The target was a bacterial DUF302 domain-containing protein.

Target sequence: MQQLDYTVETKNNFEDTVISIEAKAQEKGFRVLAVHDVKATLESKGFNRDPLTIIEICNAKYASEVLAKDIKLALMLPCPICVYVEDNKTFISAMRPAAIPDFFPEADIKTIADEVDKIVVSILDEIK

Starting minibinder: SLSPAEQRRALDEAAEGSVRFVRQIKDLFKGLGAPESFSRFADETVAQVQDLARRGSTVAAVEAVMKPFRRRARAWLRSQ

Here is the predicted structure of the unmutated complex.
Amino acid sequence: MQQLDYTVETKNNFEDTVISIEAKAQEKGFRVLAVHDVKATLESKGFNRDPLTIIEICNAKYASEVLAKDIKLALMLPCPICVYVEDNKTFISAMRPAAIPDFFPEADIKTIADEVDKIVVSILDEIK
Amino acid sequence: SLSPAEQRRALDEAAEGSVRFVRQIKDLFKGLGAPESFSRFADETVAQVQDLARRGSTVAAVEAVMKPFRRRARAWLRSQ
Repeated sequence: MQQLDYTVETKNNFEDTVISIEAKAQEKGFRVLAVHDVKATLESKGFNRDPLTIIEICNAKYASEVLAKDIKLALMLPCPICVYVEDNKTFISAMRPAAIPDFFPEADIKTIADEVDKIVVSILDEIK
Repeated sequence: SLSPAEQRRALDEAAEGSVRFVRQIKDLFKGLGAPESFSRFADETVAQVQDLARRGSTVAAVEAVMKPFRRRARAWLRSQ
């Protein structure tokens, strides 16, 4: 059974961790499409929370390949990486691309998903 | 409310973590083609943080040095 997420604690503080993920993703051939400061957004609406940032990364080649197999795979793109603070500790959590084929068994995407999964895991492991 | 010894440990931890981070970012950015001026800025940032730790300054002072570094790093990454 494939775990939905890969989550690690990092020694780096929250803001440094976000910068490091953006840099490491680019080093590994992924573009950062968006960075969502969820705490700032929620606070602007009167809701309090600890820091949470969502980083959306994408590689156009892999995206094009999976979308050619099944357009509904757009629901799983771009790949989200979350950085958050819990109990004064900083965590990085990514959805595992290797979990996606279980939801699209006819799309023949396992090889592509496993390649992207290795890259995503390496981003987190090399930063933590 | 922190004791002097606790304040010193907090300062040393913050400085060591900041130096490690700046050096990692310097190396990553060099590989991504960042200009040599960014590498010099990273070196200056490390020197300032280490000087603050040696002088027994504060975590807040280290953060004040780190804020411009983070701002410049983010700006460059997002221009790519």

All structures and binding effects here were computed rather than measured, and they may be mistaken.

## Variant 1: R20M

We begin with R20M, in the binder's first helix, which ranked far worse than the starting design. The arginine had only grazed target K11, yet with methionine the binder could not be placed reliably on the target. So faint a contact doesn't explain so large a loss.

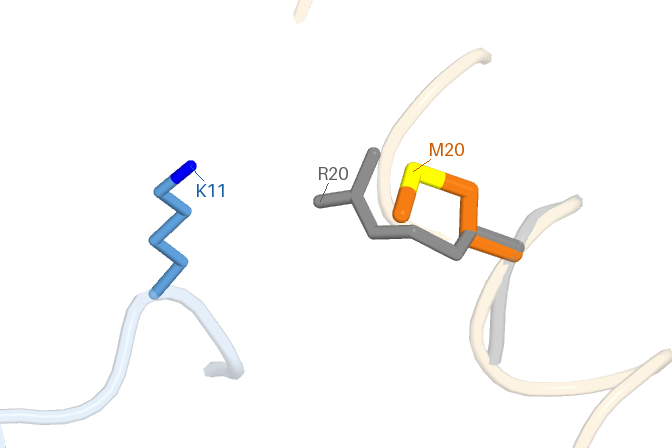
R20M overlaid on the earlier pose, with the old side chain in gray, the new one in orange and target K11 in blue. The close-ups each come from a single predicted structure, whose polar contacts are dashed; the discussion ignores those that don't recur across predictions.

## Variant 2: R55A

R55A, in the second helix, improved predicted binding. Neither arginine nor alanine kept a lasting contact with the target, but binder L28 and F29 now packed against target A23. The effect was presumably indirect, perhaps a small change in how the helices sat together. This became the best design so far.

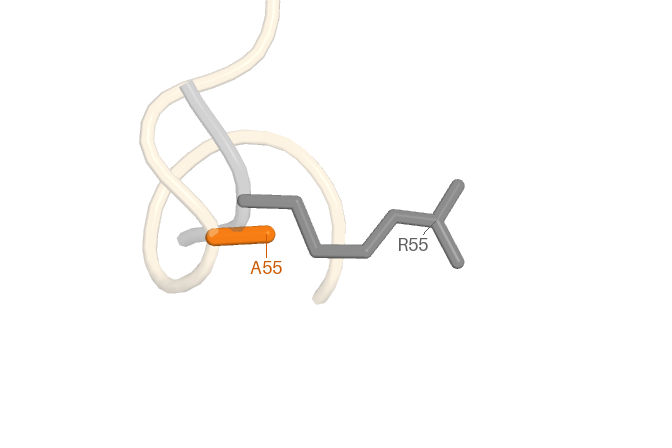
R55A, with no target residue near enough to be drawn.

## Variant 3: F21D/R70F

F21D/R70F was expected to reduce affinity sharply. Binder F21, in the first helix, had rested on target D16 and I19. Binder R70, in the third, had lain against target E15 and I19 and formed a salt bridge with D16. The variant had no dependable pose, possibly because it put an acid beside an acidic patch while removing a positive charge.

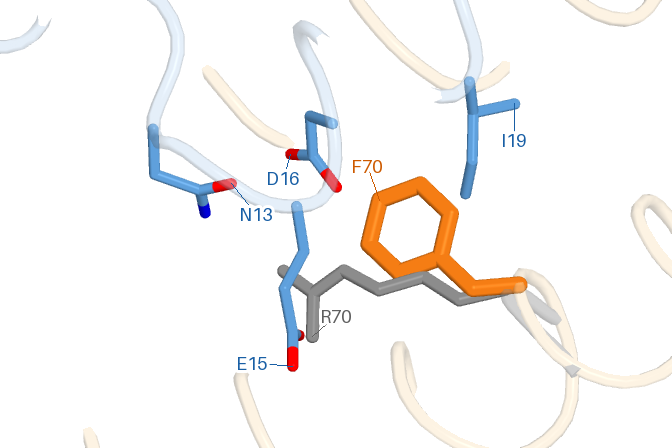
R70F overlaid on the earlier pose, near target N13, E15, D16 and I19.

## Variant 4: F21Y

With F21Y, the design ranked worse. The tyrosine still touched target D16 and hydrogen-bonded to its backbone, but both this position and binder I25 lost their packing on target I19. Binder L32 gained contacts with target A23 and E27. Apparently these gains did not repay the loss of nonpolar cover over I19.

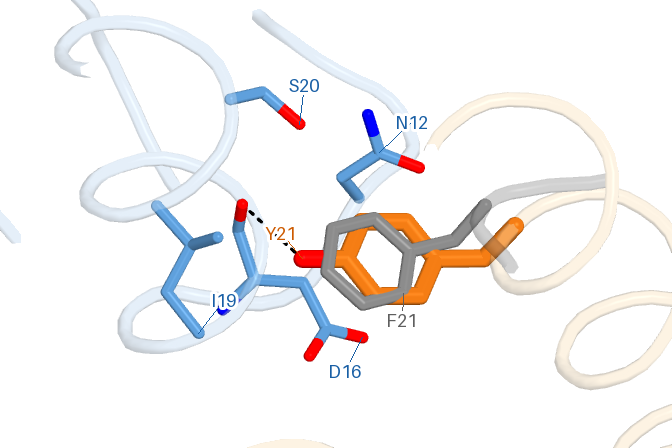
F21Y beside target N12, D16, I19 and S20.

## Variant 5: F21R/R70Y

Predicted binding was greatly reduced by F21R/R70Y. The binder lost the phenyl ring on target D16 and I19 along with the arginine that paired with D16, and no reliable pose emerged. Notice that the pair still offered one aromatic ring and one positive charge, which suggests that their placement mattered.

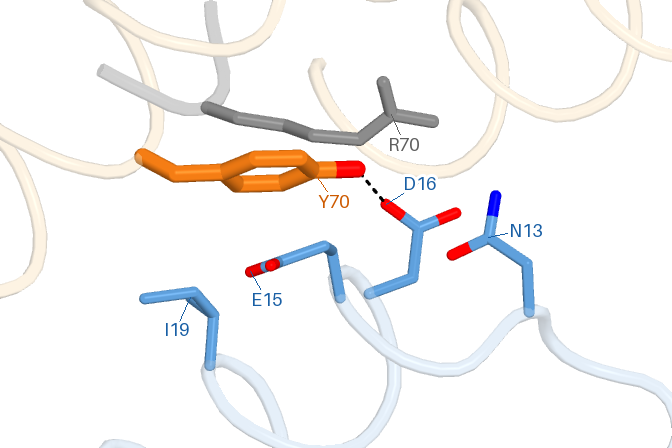
R70Y with target N13, E15, D16 and I19.

## Variant 6: L28H

L28H, in the first helix, ranked far worse. Leucine had packed against target A23 and E27. Histidine kept the A23 contact and hydrogen-bonded to E27, while binder F29 came away from A23. An aliphatic side chain may fit around that small alanine better than a flat, polar ring does.

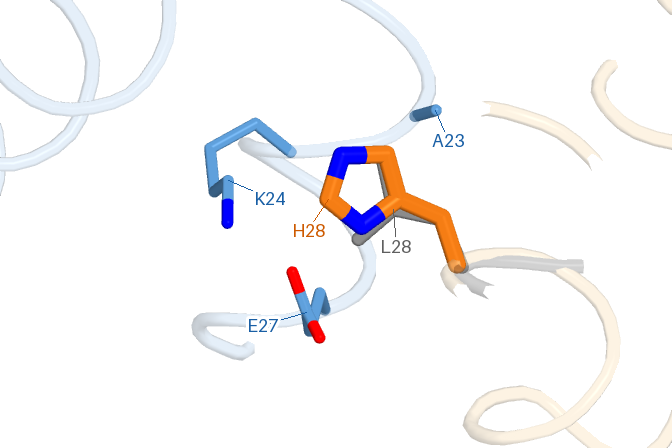
L28H facing target A23, K24 and E27.

## Variant 7: R70K/L77Y

Two edits in the third helix, R70K/L77Y, lowered predicted binding a great deal. Binder R70 had paired with target D16, and L77 had sat against target E22 and A23. Afterward, the binder's placement was uncertain. Lysine keeps the charge without arginine's broad hydrogen-bonding group, and tyrosine is bulkier than leucine, so either edit could have been responsible.

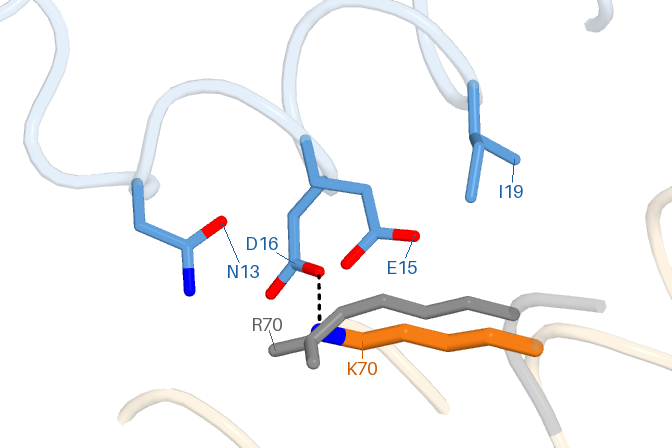
R70K near target N13, E15, D16 and I19.

## Variant 8: L28I/R74F

L28I/R74F ranked far worse than the best design so far. Before the edits, binder L28 had touched target A23 and E27, and binder R74, in the third helix, had leaned on target I19. With no trustworthy pose for the variant, the contacts could not tell us which edit did the damage.

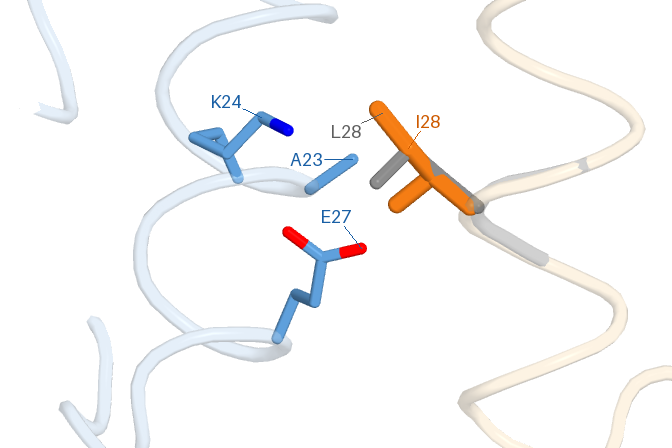
L28I overlaid on the earlier pose, beside target A23, K24 and E27.

## Variant 9: L28I/L77Q

L28I/L77Q was expected to enhance affinity. Isoleucine held on to target A23 and E27 and also reached K24. Glutamine stayed against target E22, left A23 and hydrogen-bonded to the backbone of I19. We can't divide the credit, and both edits joined R55A in the best design so far. Since L28I was tolerated here, R74F became the likelier cause of the previous loss.

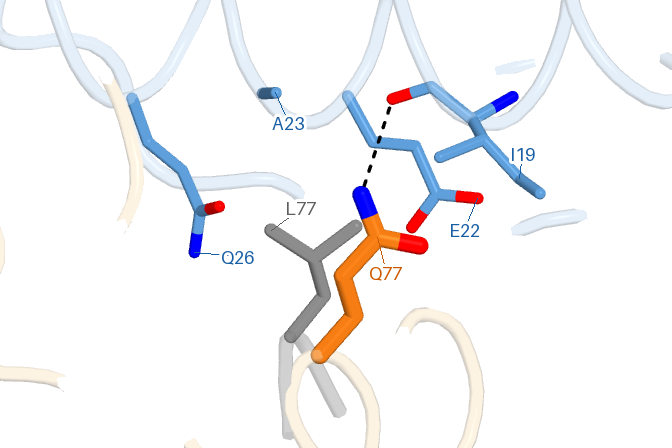
L77Q among target I19, E22, A23 and Q26.

## Variant 10: Q24E/R74L

With Q24E/R74L, predicted binding dropped steeply. Binder Q24, in the first helix, had hydrogen-bonded to the backbone of target E126. Glutamate, which lacks the amide's donor group, found no stable contact. Leucine at 74 still touched target I19, but the pose shifted, parting binder I28 from target K24 and binder Q77 from target E22. Both edits made the binder less positive, which may have counted against it on this acidic surface.

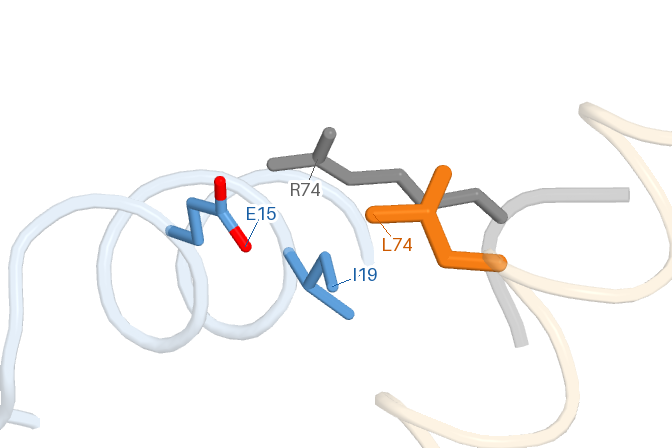
R74L next to target E15 and I19.

## Variant 11: I25E

I25E, in the first helix, ranked worse. The isoleucine had packed against target I19, whereas the glutamate made no lasting contact and the binder adopted a different pose. A charged group was probably a poor partner for that hydrophobic side chain.

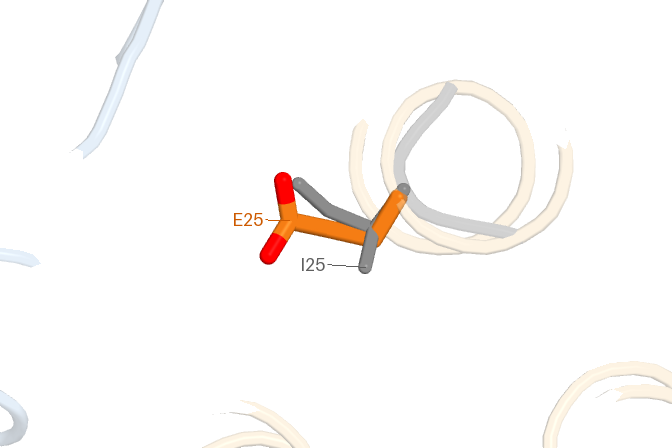
I25E with the old binder overlaid on the new pose and no target residue close enough to show.

## Variant 12: L32M/R74K

A large reduction in affinity was predicted for L32M/R74K. Binder L32, in the first helix, had rested on target Q26, and binder R74 on target I19. The variant had no convincing pose. Both edits look conservative, yet preserving hydrophobicity at one site and charge at the other was not enough.

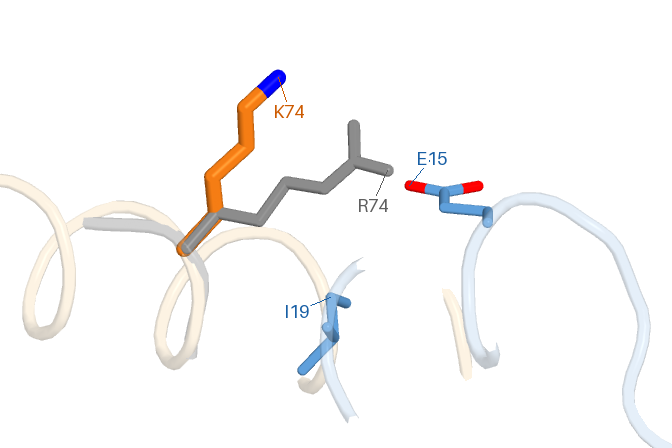
R74K overlaid on the earlier pose, with target E15 and I19.

## Variant 13: R70H

On its own, R70H ranked far worse. Arginine had supplied packing on target E15 and I19 plus the salt bridge to D16, and with histidine the binder could not be positioned with confidence. Histidine is shorter and mostly neutral, so it probably offered neither the reach nor the charge.

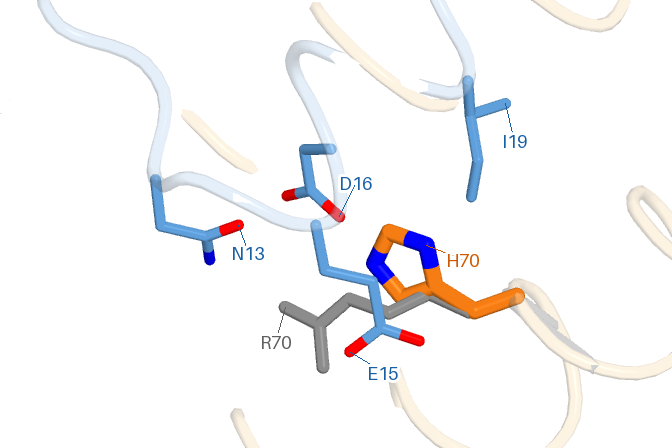
R70H overlaid on the earlier pose, beside target N13, E15, D16 and I19.

## Variant 14: F21Q/R70H

F21Q/R70H greatly reduced predicted binding. It replaced two binder side chains that had both touched target D16 and I19, and left the pose uncertain. Because R70H alone had already been so costly, we learn little about the glutamine except that it provided no rescue.

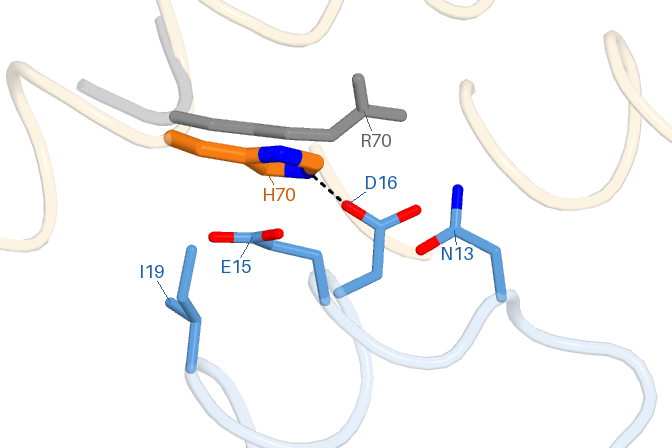
R70H in the double variant, near target N13, E15, D16 and I19.

## Variant 15: R70M

R70M was expected to reduce affinity severely. No reliable pose remained to compare with arginine's contacts on target E15, D16 and I19. Methionine is long and flexible enough to mimic arginine's stem but cannot form a salt bridge, which suggests that packing alone was insufficient here.

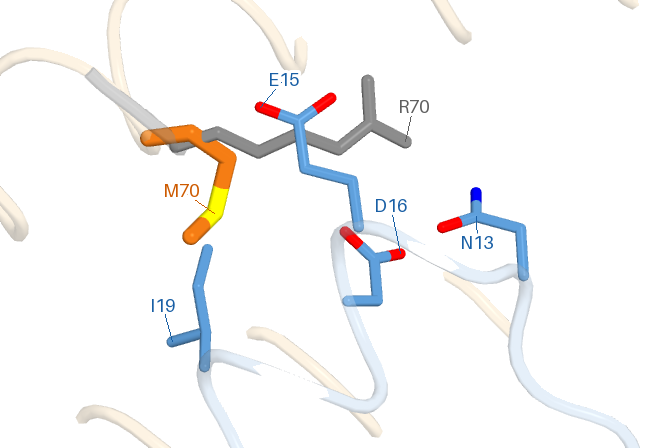
R70M overlaid on the earlier pose, with target N13, E15, D16 and I19.

## Variant 16: Q24E/Q77L

Q24E/Q77L left predicted binding essentially unchanged. Glutamate lost the hydrogen bond to target E126 and only brushed that residue and K24. Leucine gave up the bond to target I19 but packed on E22 and A23, and its backbone hydrogen-bonded to Q26. Binder Q80 also gained a backbone hydrogen bond to target R31.

Gains and losses may have cancelled, and neither edit was kept. The result hinted that R74L was the larger problem in Q24E/R74L.

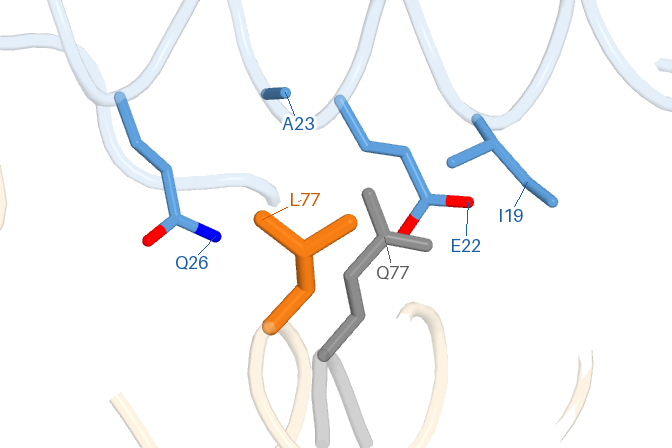
Q77L beside target I19, E22, A23 and Q26.

## Variant 17: R20E/I28M

R20E/I28M ranked far worse. Binder R20 had made only glancing contact with target K11, while I28 had spanned target A23, K24 and E27. The variant could not be placed reliably. Losing isoleucine's branched shape may have mattered, but replacing R20 alone had already been damaging.

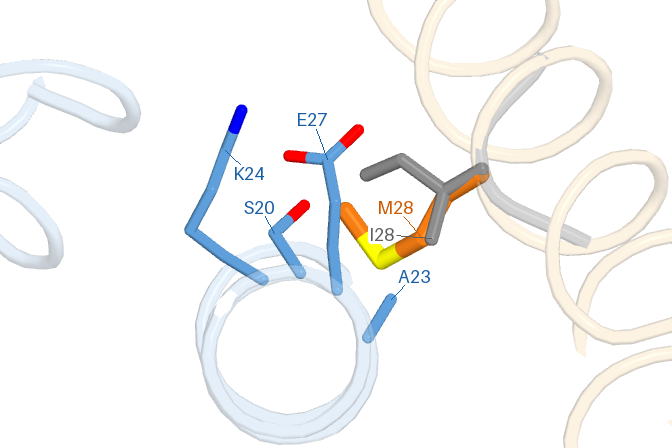
I28M overlaid on the earlier pose, near target S20, A23, K24 and E27.

## Variant 18: W76F/Q77L

Predicted binding improved with W76F/Q77L, and both edits were kept. Position 76, in the third helix, made no persistent target contact with either ring. Leucine again traded the hydrogen bond to target I19 for packing on A23 and a backbone hydrogen bond to Q26, while staying against E22. Binder Q80 now also rested on target Q26. The smaller ring may have helped the helix settle, but neither edit was tested alone.

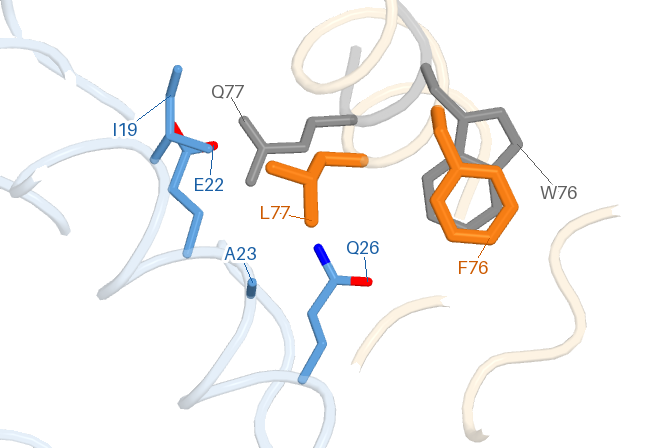
W76F/Q77L with target I19, E22, A23 and Q26.

## The final design

That last variant was the best overall. It ranked far better than the start and had a confidently predicted interface. Its net edits were L28I/R55A/W76F, since position 77 had returned to leucine.

Final sequence: SLSPAEQRRALDEAAEGSVRFVRQIKDIFKGLGAPESFSRFADETVAQVQDLARAGSTVAAVEAVMKPFRRRARAFLRSQ

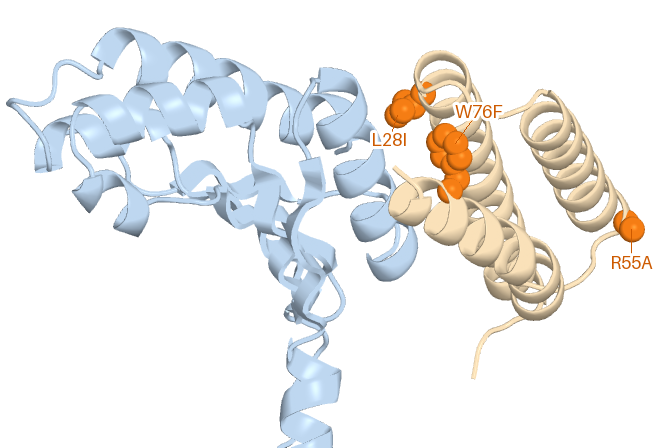
The whole final complex, with the target in pale blue, the binder in pale orange and side chains that differ from the start as orange spheres.

So what did this target want from a binder? The predictions favored nonpolar cover over target I19 and A23, with positive charge beside E15 and D16. Binder R70 and R74 supplied both kinds of contact: in the final design each packed on target I19 and formed a salt bridge with E15, and R70 also paired with D16. Every variant replacing either arginine ranked far worse, although only R70 was edited alone.

Around them, the predictions favored phenylalanine at binder position 21 and isoleucine at 25 for target I19, and an aliphatic residue at 28 for A23, with isoleucine in the best design. Binder L32 and L77 extended the packing along the target helix, though glutamine was also accepted at 77. Binder Q24 and Q80 added contacts with target E126 and Q26, respectively.

The predictions argued against trading packing at binder positions 21, 25 or 28 for polar groups, even when a new hydrogen bond appeared. They also favored keeping binder R20 and having alanine at 55, a reminder that residues with little or no target contact can still change how a design ranks.